# Changing a minibinder against a polyketide cyclase/dehydrase

The target is a polyketide cyclase/dehydrase from Cyanophyceae.

Target sequence: MNAAEQVTDFQLASKIAAVVNLFRSKFPDAKADMKPWANDPDTREWMDPDSIDIGFHLPGWSPRFQSRSILVQIRFYRDPLEASHRAIGIDVAGFTHQGEQWRFSTVGNWEFEGRAQPKEAIADQLREFCRQSFDLFNAETPA

Starting binder: RRWSYEEARRLFREAPGDDPEALEIFRQFDDLYEDEEDNEDMREFFVRAFELFIDEIRARRRR

Predicted complex (target, then binder):
């Protein structure tokens, strides 16, 4: 679901901000978008309510990314006892006006799938971003 | 709506005072805001995040 619609408490807002700051530290030309999905009835029916979806727009189509925009999807489990969110997986997907070009998932074999793949330097940074985002979401705050 | 964007931003910047813990949390949101302040796609998030931050800081001071 769009990250803008998932900002329901302070801890989640902090984690979303940290993920966006991390992505931009690695890819400073990217522009964040907290509502990457169209807000129409058909699109909302397909959105995962247990996913935080954040878009990142590149200045244009990028041969290094093999995409024009990047979708980051944080799969989470809401822990009712801790009042916290636990990430169970991170997906990253590259898009053009023709749709999804490639996808990477930490719940798979940590492999890029699709008709394209980012250049290896970018792919390495995306793997590190996913690892760091997973650790960030699952970090505990001292009492 | 609880605050205008302008009011939420002002209160956000004032909320930490000189409290070191509050300033650490503040920097996380402020870094993002400085990078994305002209991004209209982020405005809804910022208003919400500023409100949540202000409420959190005030709650911590009551404890």
């Amino acid at each position: 679901m769009n990250a803008a619609e998932q900002v329901t408490d302070f801890q989640l807002a902090s984690k979303i901000a940290a993920v966006v700051n991390l992505f931009r530290s690695k890819f400073p030309d990217a522009k964040a978008d907290m509502k990457p999905w169209a807000n129409d009835p058909d699109t909302r029916e397909w959105m995962d309510p247990d996913s935080i979806d954040i878009g990142f727009h590149l200045p244009g189509w990028s041969p290094r990314f093999q995409s024009r925009s990047i979708l980051v999807q944080i799969r989470f489990y809401r822990d009712p006892l801790e009042a916290s969110h636990r990430a169970i997986g991170i997906d990253v997907a590259g898009f053009t006006h023709q749709g999804e070009q490639w996808r990477f998932s930490t719940v798979g074999n940590w492999e890029f799938e699709g008709r394209a793949q980012p250049k290896e330097a970018i792919a390495d940074q995306l793997r590190e971003f996913c690892r760091q985002s997973f650790d960030l979401f699952n970090a505990e705050t001292p009492a | 709506r609880r605050w205008s964007y302008e009011e939420a931003r002002r209160l956000f910047r004032e909320a930490p005072g000189d409290d070191p813990e509050a300033l650490e949390i503040f920097r996380q949101f402020d870094d993002l805001y400085e990078d994305e302040e002209d991004n209209e796609d982020m405005r809804e998030f910022f208003v919400r995040a500023f409100e949540l931050f202000i409420d959190e800081i005030r709650a911590r001071r009551r404890r």

All structures and outcomes here are computed predictions, not measurements.

## The loop and its flanking helices

What happens when N39D puts a charge in the binder's loop? N39 rests against target K31 and hydrogen-bonds to the backbone of target A32. The candidate is predicted to bind worse, so the starting design remains the running best. No reliable pose emerges. Although an acid might seem suited to a nearby lysine, aspartate lacks asparagine's side-chain hydrogen-bond donor, and this spot may prefer the neutral amide.

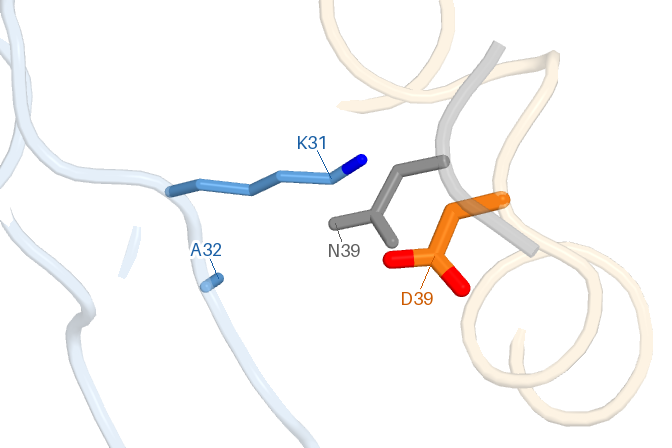
N39D beside target K31 and A32, with the old side chain in gray, the new one in orange and target residues in blue. Throughout, dashed lines are the polar contacts of just the one model drawn; the text goes by what most predictions agree on, which may be fewer bonds.

How does E56I, on binder helix 3, fare? E56 lies against target F10. Predicted affinity falls, and the binder's placement becomes uncertain. A hydrophobic partner for an aromatic ring sounds reasonable, but the shorter, branched isoleucine may not reproduce glutamate's reach or polar interactions.

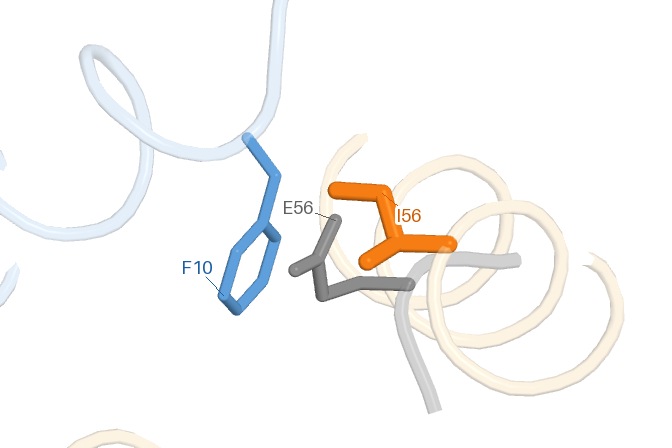
E56I beside target F10.

What if D35Q and E36A remove two acids from binder helix 2? Both form salt bridges with target R24, and E36 also hydrogen-bonds to the backbone of target A32. The pair comes out behind in the prediction, with no dependable pose. Giving up those interactions while leaving only a small alanine at 36 is a plausible cost, though neither change can be judged separately.

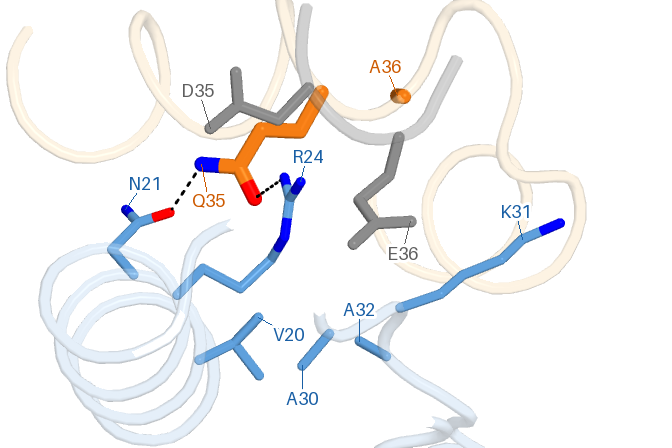
D35Q and E36A near target V20, N21, R24, K31 and A32.

What do E44K and F45L do together? Binder E44 forms a salt bridge with target K35, while F45 sits among target V7, I16 and M34. Predicted affinity falls sharply. The new contacts are unresolved, but lysine probably turns an attraction into a repulsion, and leucine may fill the hydrophobic patch less fully than the ring.

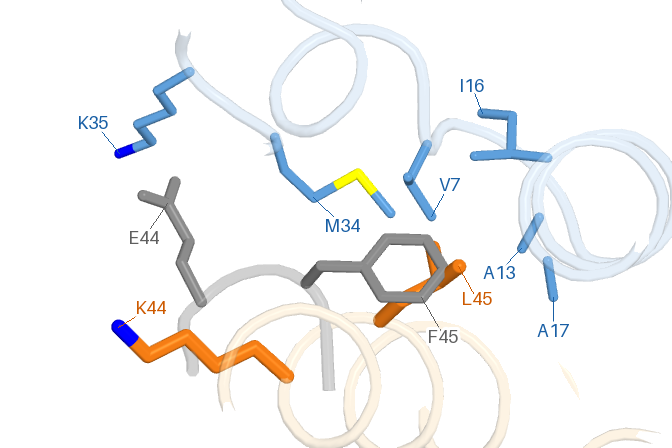
E44K and F45L with target V7, I16, M34 and K35.

Suppose E36Y and E44F replace two binder acids with rings: what follows? The glutamates pair with target R24 and K35, respectively. The combination is expected to hurt. Y36 keeps the hydrogen bond to the target A32 backbone and lies against R24, K31 and A32, while F44 reaches target A4. Both salt bridges disappear, as does binder N39's hydrogen bond to A32, and the added packing apparently does not compensate.

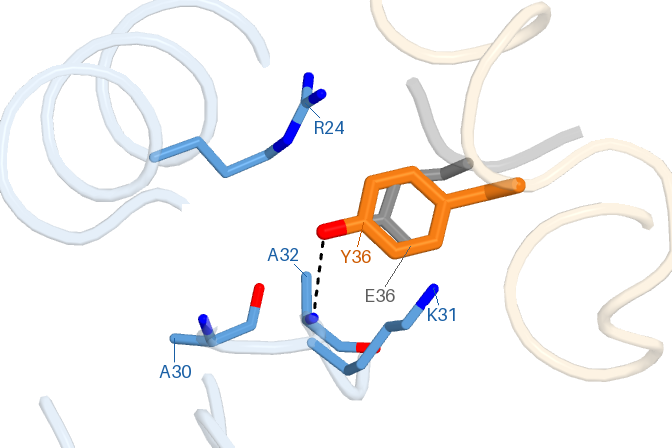
E36Y beside target R24, A30, K31 and A32.

## The helix faces that meet the target

How does binder helix 2 respond to F29D with L32I? F29 covers target F10, A13, S14 and A17, and L32 touches target A17 and V20. This candidate comes out far behind in the prediction and cannot be placed with confidence. A likely cause is the exchange of a broad ring for a small charge on a mostly nonpolar surface, although isoleucine's different shape could contribute.

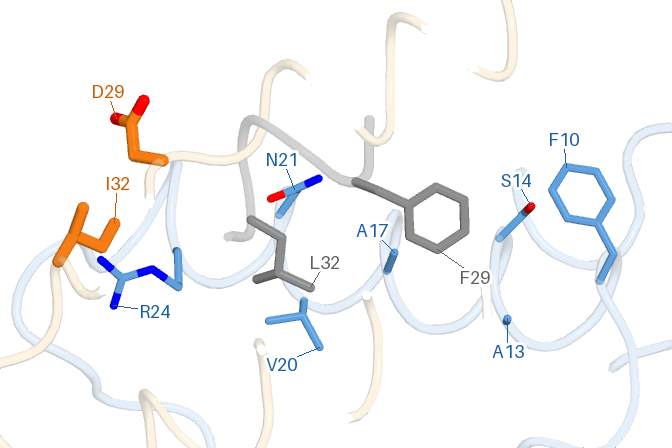
F29D and L32I, laid onto the earlier design's pose, near target F10, A13, S14, A17 and V20.

What comes of pairing D41E with E56F? Binder D41 sits against the like-charged target D33, and E56 against target F10. The pair is predicted to diminish binding, and no trustworthy pose is available to explain it. Glutamate retains the negative charge at 41, while phenylalanine, like isoleucine earlier, removes polarity that may be useful at 56.

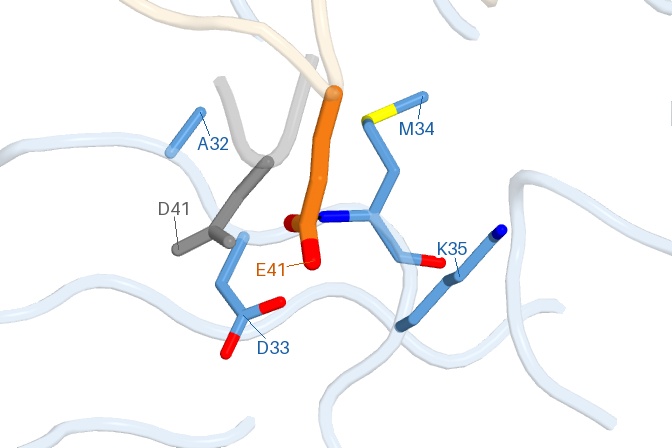
D41E near target A32, D33, M34 and K35.

What about E44Y and E56P, both in binder helix 3? E44 supplies the salt bridge to target K35, and E56 touches target F10. The candidate is predicted to bind much worse. Its contacts are uncertain, but tyrosine cannot form that salt bridge, and proline, which lacks a backbone NH, may distort the helix.

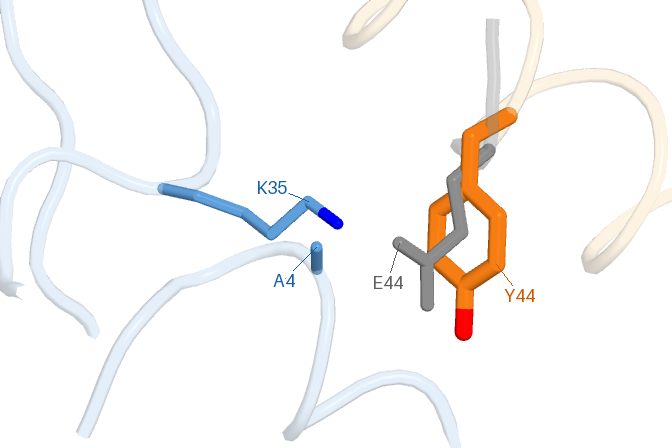
E44Y with target A4 and K35.

What is the effect of I25D on binder helix 2? I25 leans on target F10. The change is predicted to boost binding, and this candidate becomes the running best. D25 still touches F10, and binder L52 gains a contact with target T8. That contact also appears with E36Y and E44F, so the contacts do not clearly explain the gain.

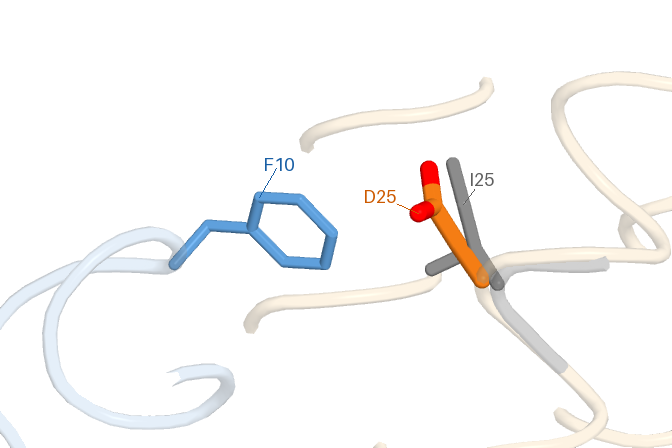
I25D beside target F10.

With D25 carried forward, how do F29W and E36A fare? Binder F29 spans target F10, A13, S14 and A17, while E36 engages target R24 and the A32 backbone. Predicted affinity falls steeply. W29 touches the same residues as F29, but A36 makes no lasting contact, and binder Q28 loses its hold on target S14, A17 and A18. The larger ring may displace its neighbor while alanine leaves a gap, and either could account for the result.

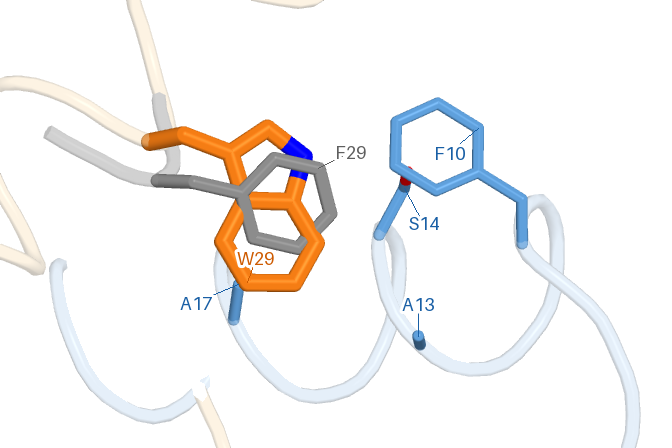
F29W against target F10, A13, S14 and A17.

## Around target R24 and the nearby strand

What does M42Y do near the start of binder helix 3? M42 nestles against target A32 and M34. The change is expected to hurt badly, and the complex has no well-defined arrangement. Flexible methionine can probably follow a surface that a rigid ring with a polar tip cannot.

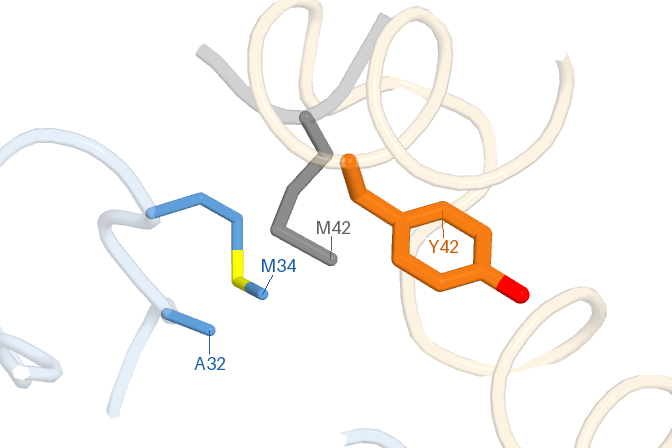
M42Y beside target A32 and M34.

What happens with E36K and N39Q? Binder E36 pairs with target R24, N39 touches target K31, and both hydrogen-bond to the target A32 backbone. The candidate is predicted to bind far worse. No convincing pose results, but lysine would bring a positive charge close to R24 and K31, and glutamine's extra length may misplace the loop's amide.

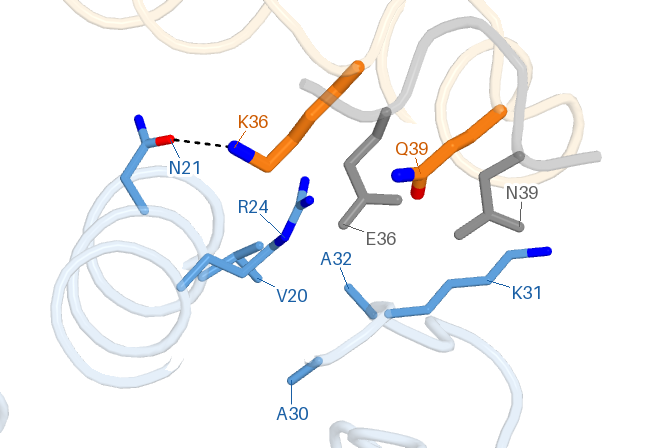
E36K and N39Q near target R24, K31 and A32.

What if L32R and E36I swap the charged and nonpolar spots on binder helix 2? L32 touches target A17 and V20, and E36 holds target R24 and the A32 backbone. The pair comes out ahead in the prediction, and both changes join D25 in the running best.

The binder shifts its pose. I36 now lies across target A17, V20, N21 and R24, while R32 only grazes target N21 and A143. Binder F12 reaches target F10 and binder Y33 meets target A17 and A18, whereas D25 leaves F10 and Q28 lets go of S14 and A17. Isoleucine seems to take over the old leucine's hydrophobic role, which may offset the lost salt bridge, but the credit belongs to the pair.

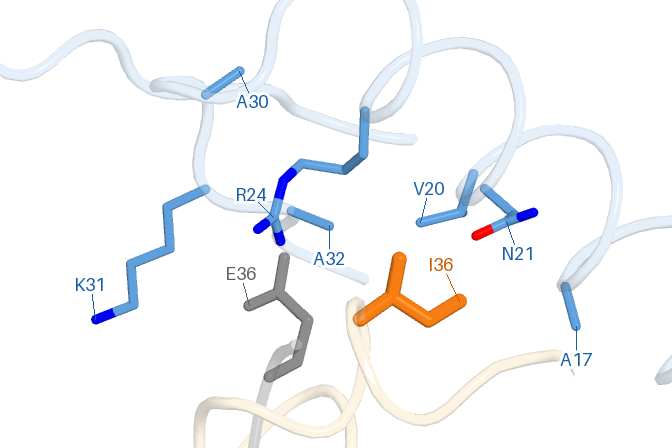
E36I with target A17, V20, N21, R24 and A32.

How does N39D behave in this shifted pose? Binder N39 still rests on target K31. The change is predicted to diminish binding greatly. D39 only brushes target K31 and A32. Binder R32 gains a hydrogen bond to target S14 and contact with A18, but Y33 comes away from target A17, A18 and N21. In both backgrounds the loop seems to prefer asparagine, and here the disturbance appears to spread along helix 2.

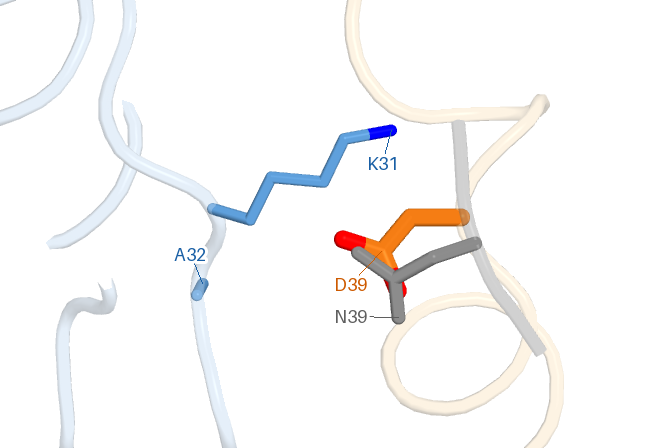
N39D near target K31 and A32.

## The rim and center of the interface

What does E24R do on binder helix 2? E24 has no consistent contact with the target. The candidate comes out behind in the prediction. The new arginine makes no steady contact either, yet binder D38 loses its salt bridge with target R24, and binder I36 and F46 lose target A17. The effect is presumably indirect, since no local contact explains it.

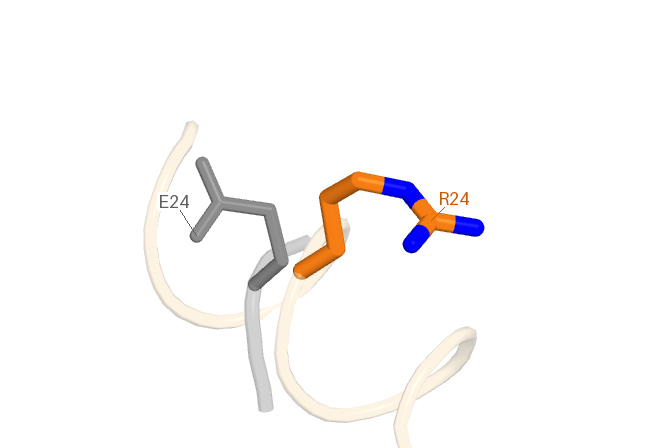
E24R on the binder, with no target residue close enough to be drawn.

How does F45V fare? Binder F45 sits among target V7, A13, I16 and M34. Predicted affinity falls a long way, and the binding geometry is left uncertain. Valine is probably too short to span this patch. The single change agrees with the earlier pair containing F45L and suggests that size matters here as well as hydrophobicity.

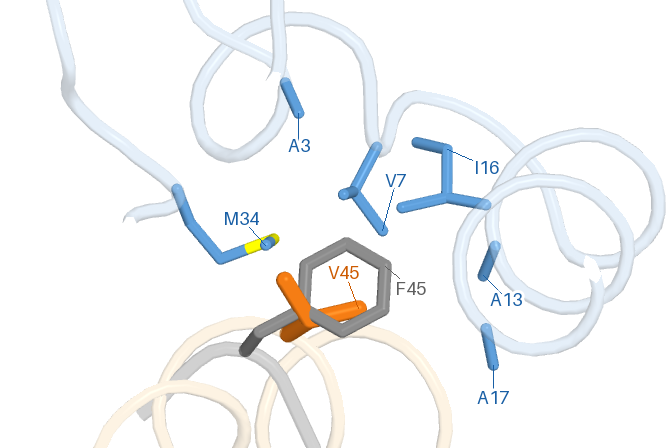
F45V among target V7, A13, I16 and M34.

What follows when D35R reverses a charge on binder helix 2? D35 hydrogen-bonds through its backbone to target R24. The candidate is predicted to bind worse. R35 hydrogen-bonds to target N21 instead, and binder F46 loses contact with target A17. Repulsion between the new arginine and target R24 may outweigh the new bond.

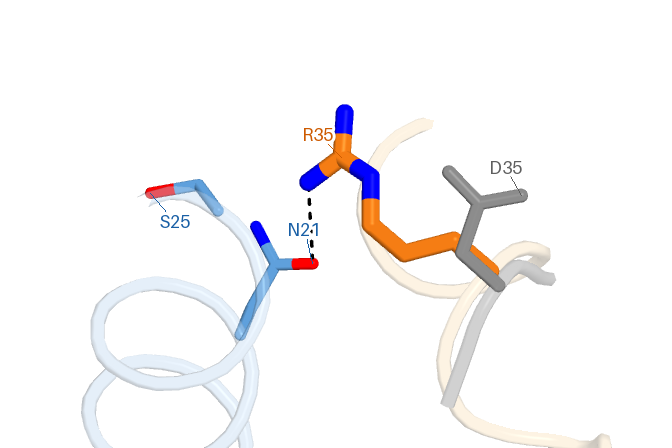
D35R near target N21 and S25.

## The whole interface

The best design overall carries I25D, L32R and E36I, and it is predicted to bind far better than the start, with a confidently modelled interface.

Final binder: RRWSYEEARRLFREAPGDDPEALEDFRQFDDRYEDIEDNEDMREFFVRAFELFIDEIRARRRR

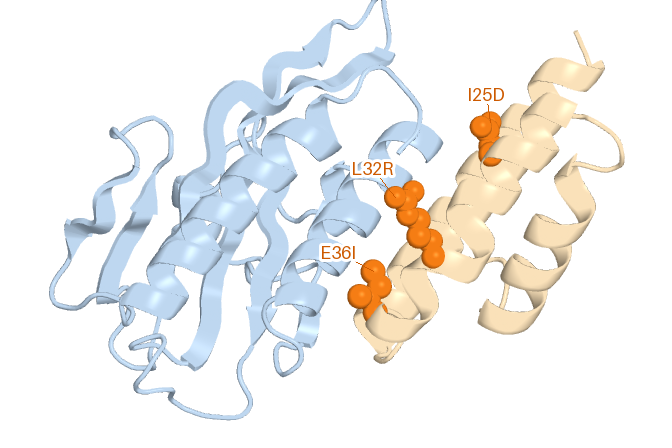
The final complex, with the target in pale blue, the binder in pale orange and side chains that differ from the start as orange spheres.

The predictions favor a binder that covers the target's nonpolar surface with well-fitted hydrophobic side chains. Single changes give the clearest support to phenylalanine at binder position 45, against target V7, A13, I16 and M34, and to flexible methionine at 42, against target V20, A32 and M34. Paired changes support phenylalanine at 29 and isoleucine at 36 together with arginine at 32. Binder F12, L52 and F53 also gather around target F10, and Y33 and F46 meet target A17, though these positions are untested.

Around that core, the predictions favor polar binder residues: asparagine at 39 beside target K31, aspartate at 35 near target R24, and glutamate at 56, which hydrogen-bonds to the target F10 backbone. Binder D38 supplies the salt bridge to R24. Acids at binder positions 24 and 25 are also preferred over the alternatives tried, for reasons the contacts leave open.

They disfavor a small side chain at 45, tyrosine at 42, aspartate at 39, a hydrophobic replacement at 56, and arginine at binder position 24 or 35. Every candidate that replaces E44 also comes out behind in the prediction, though always alongside a second change.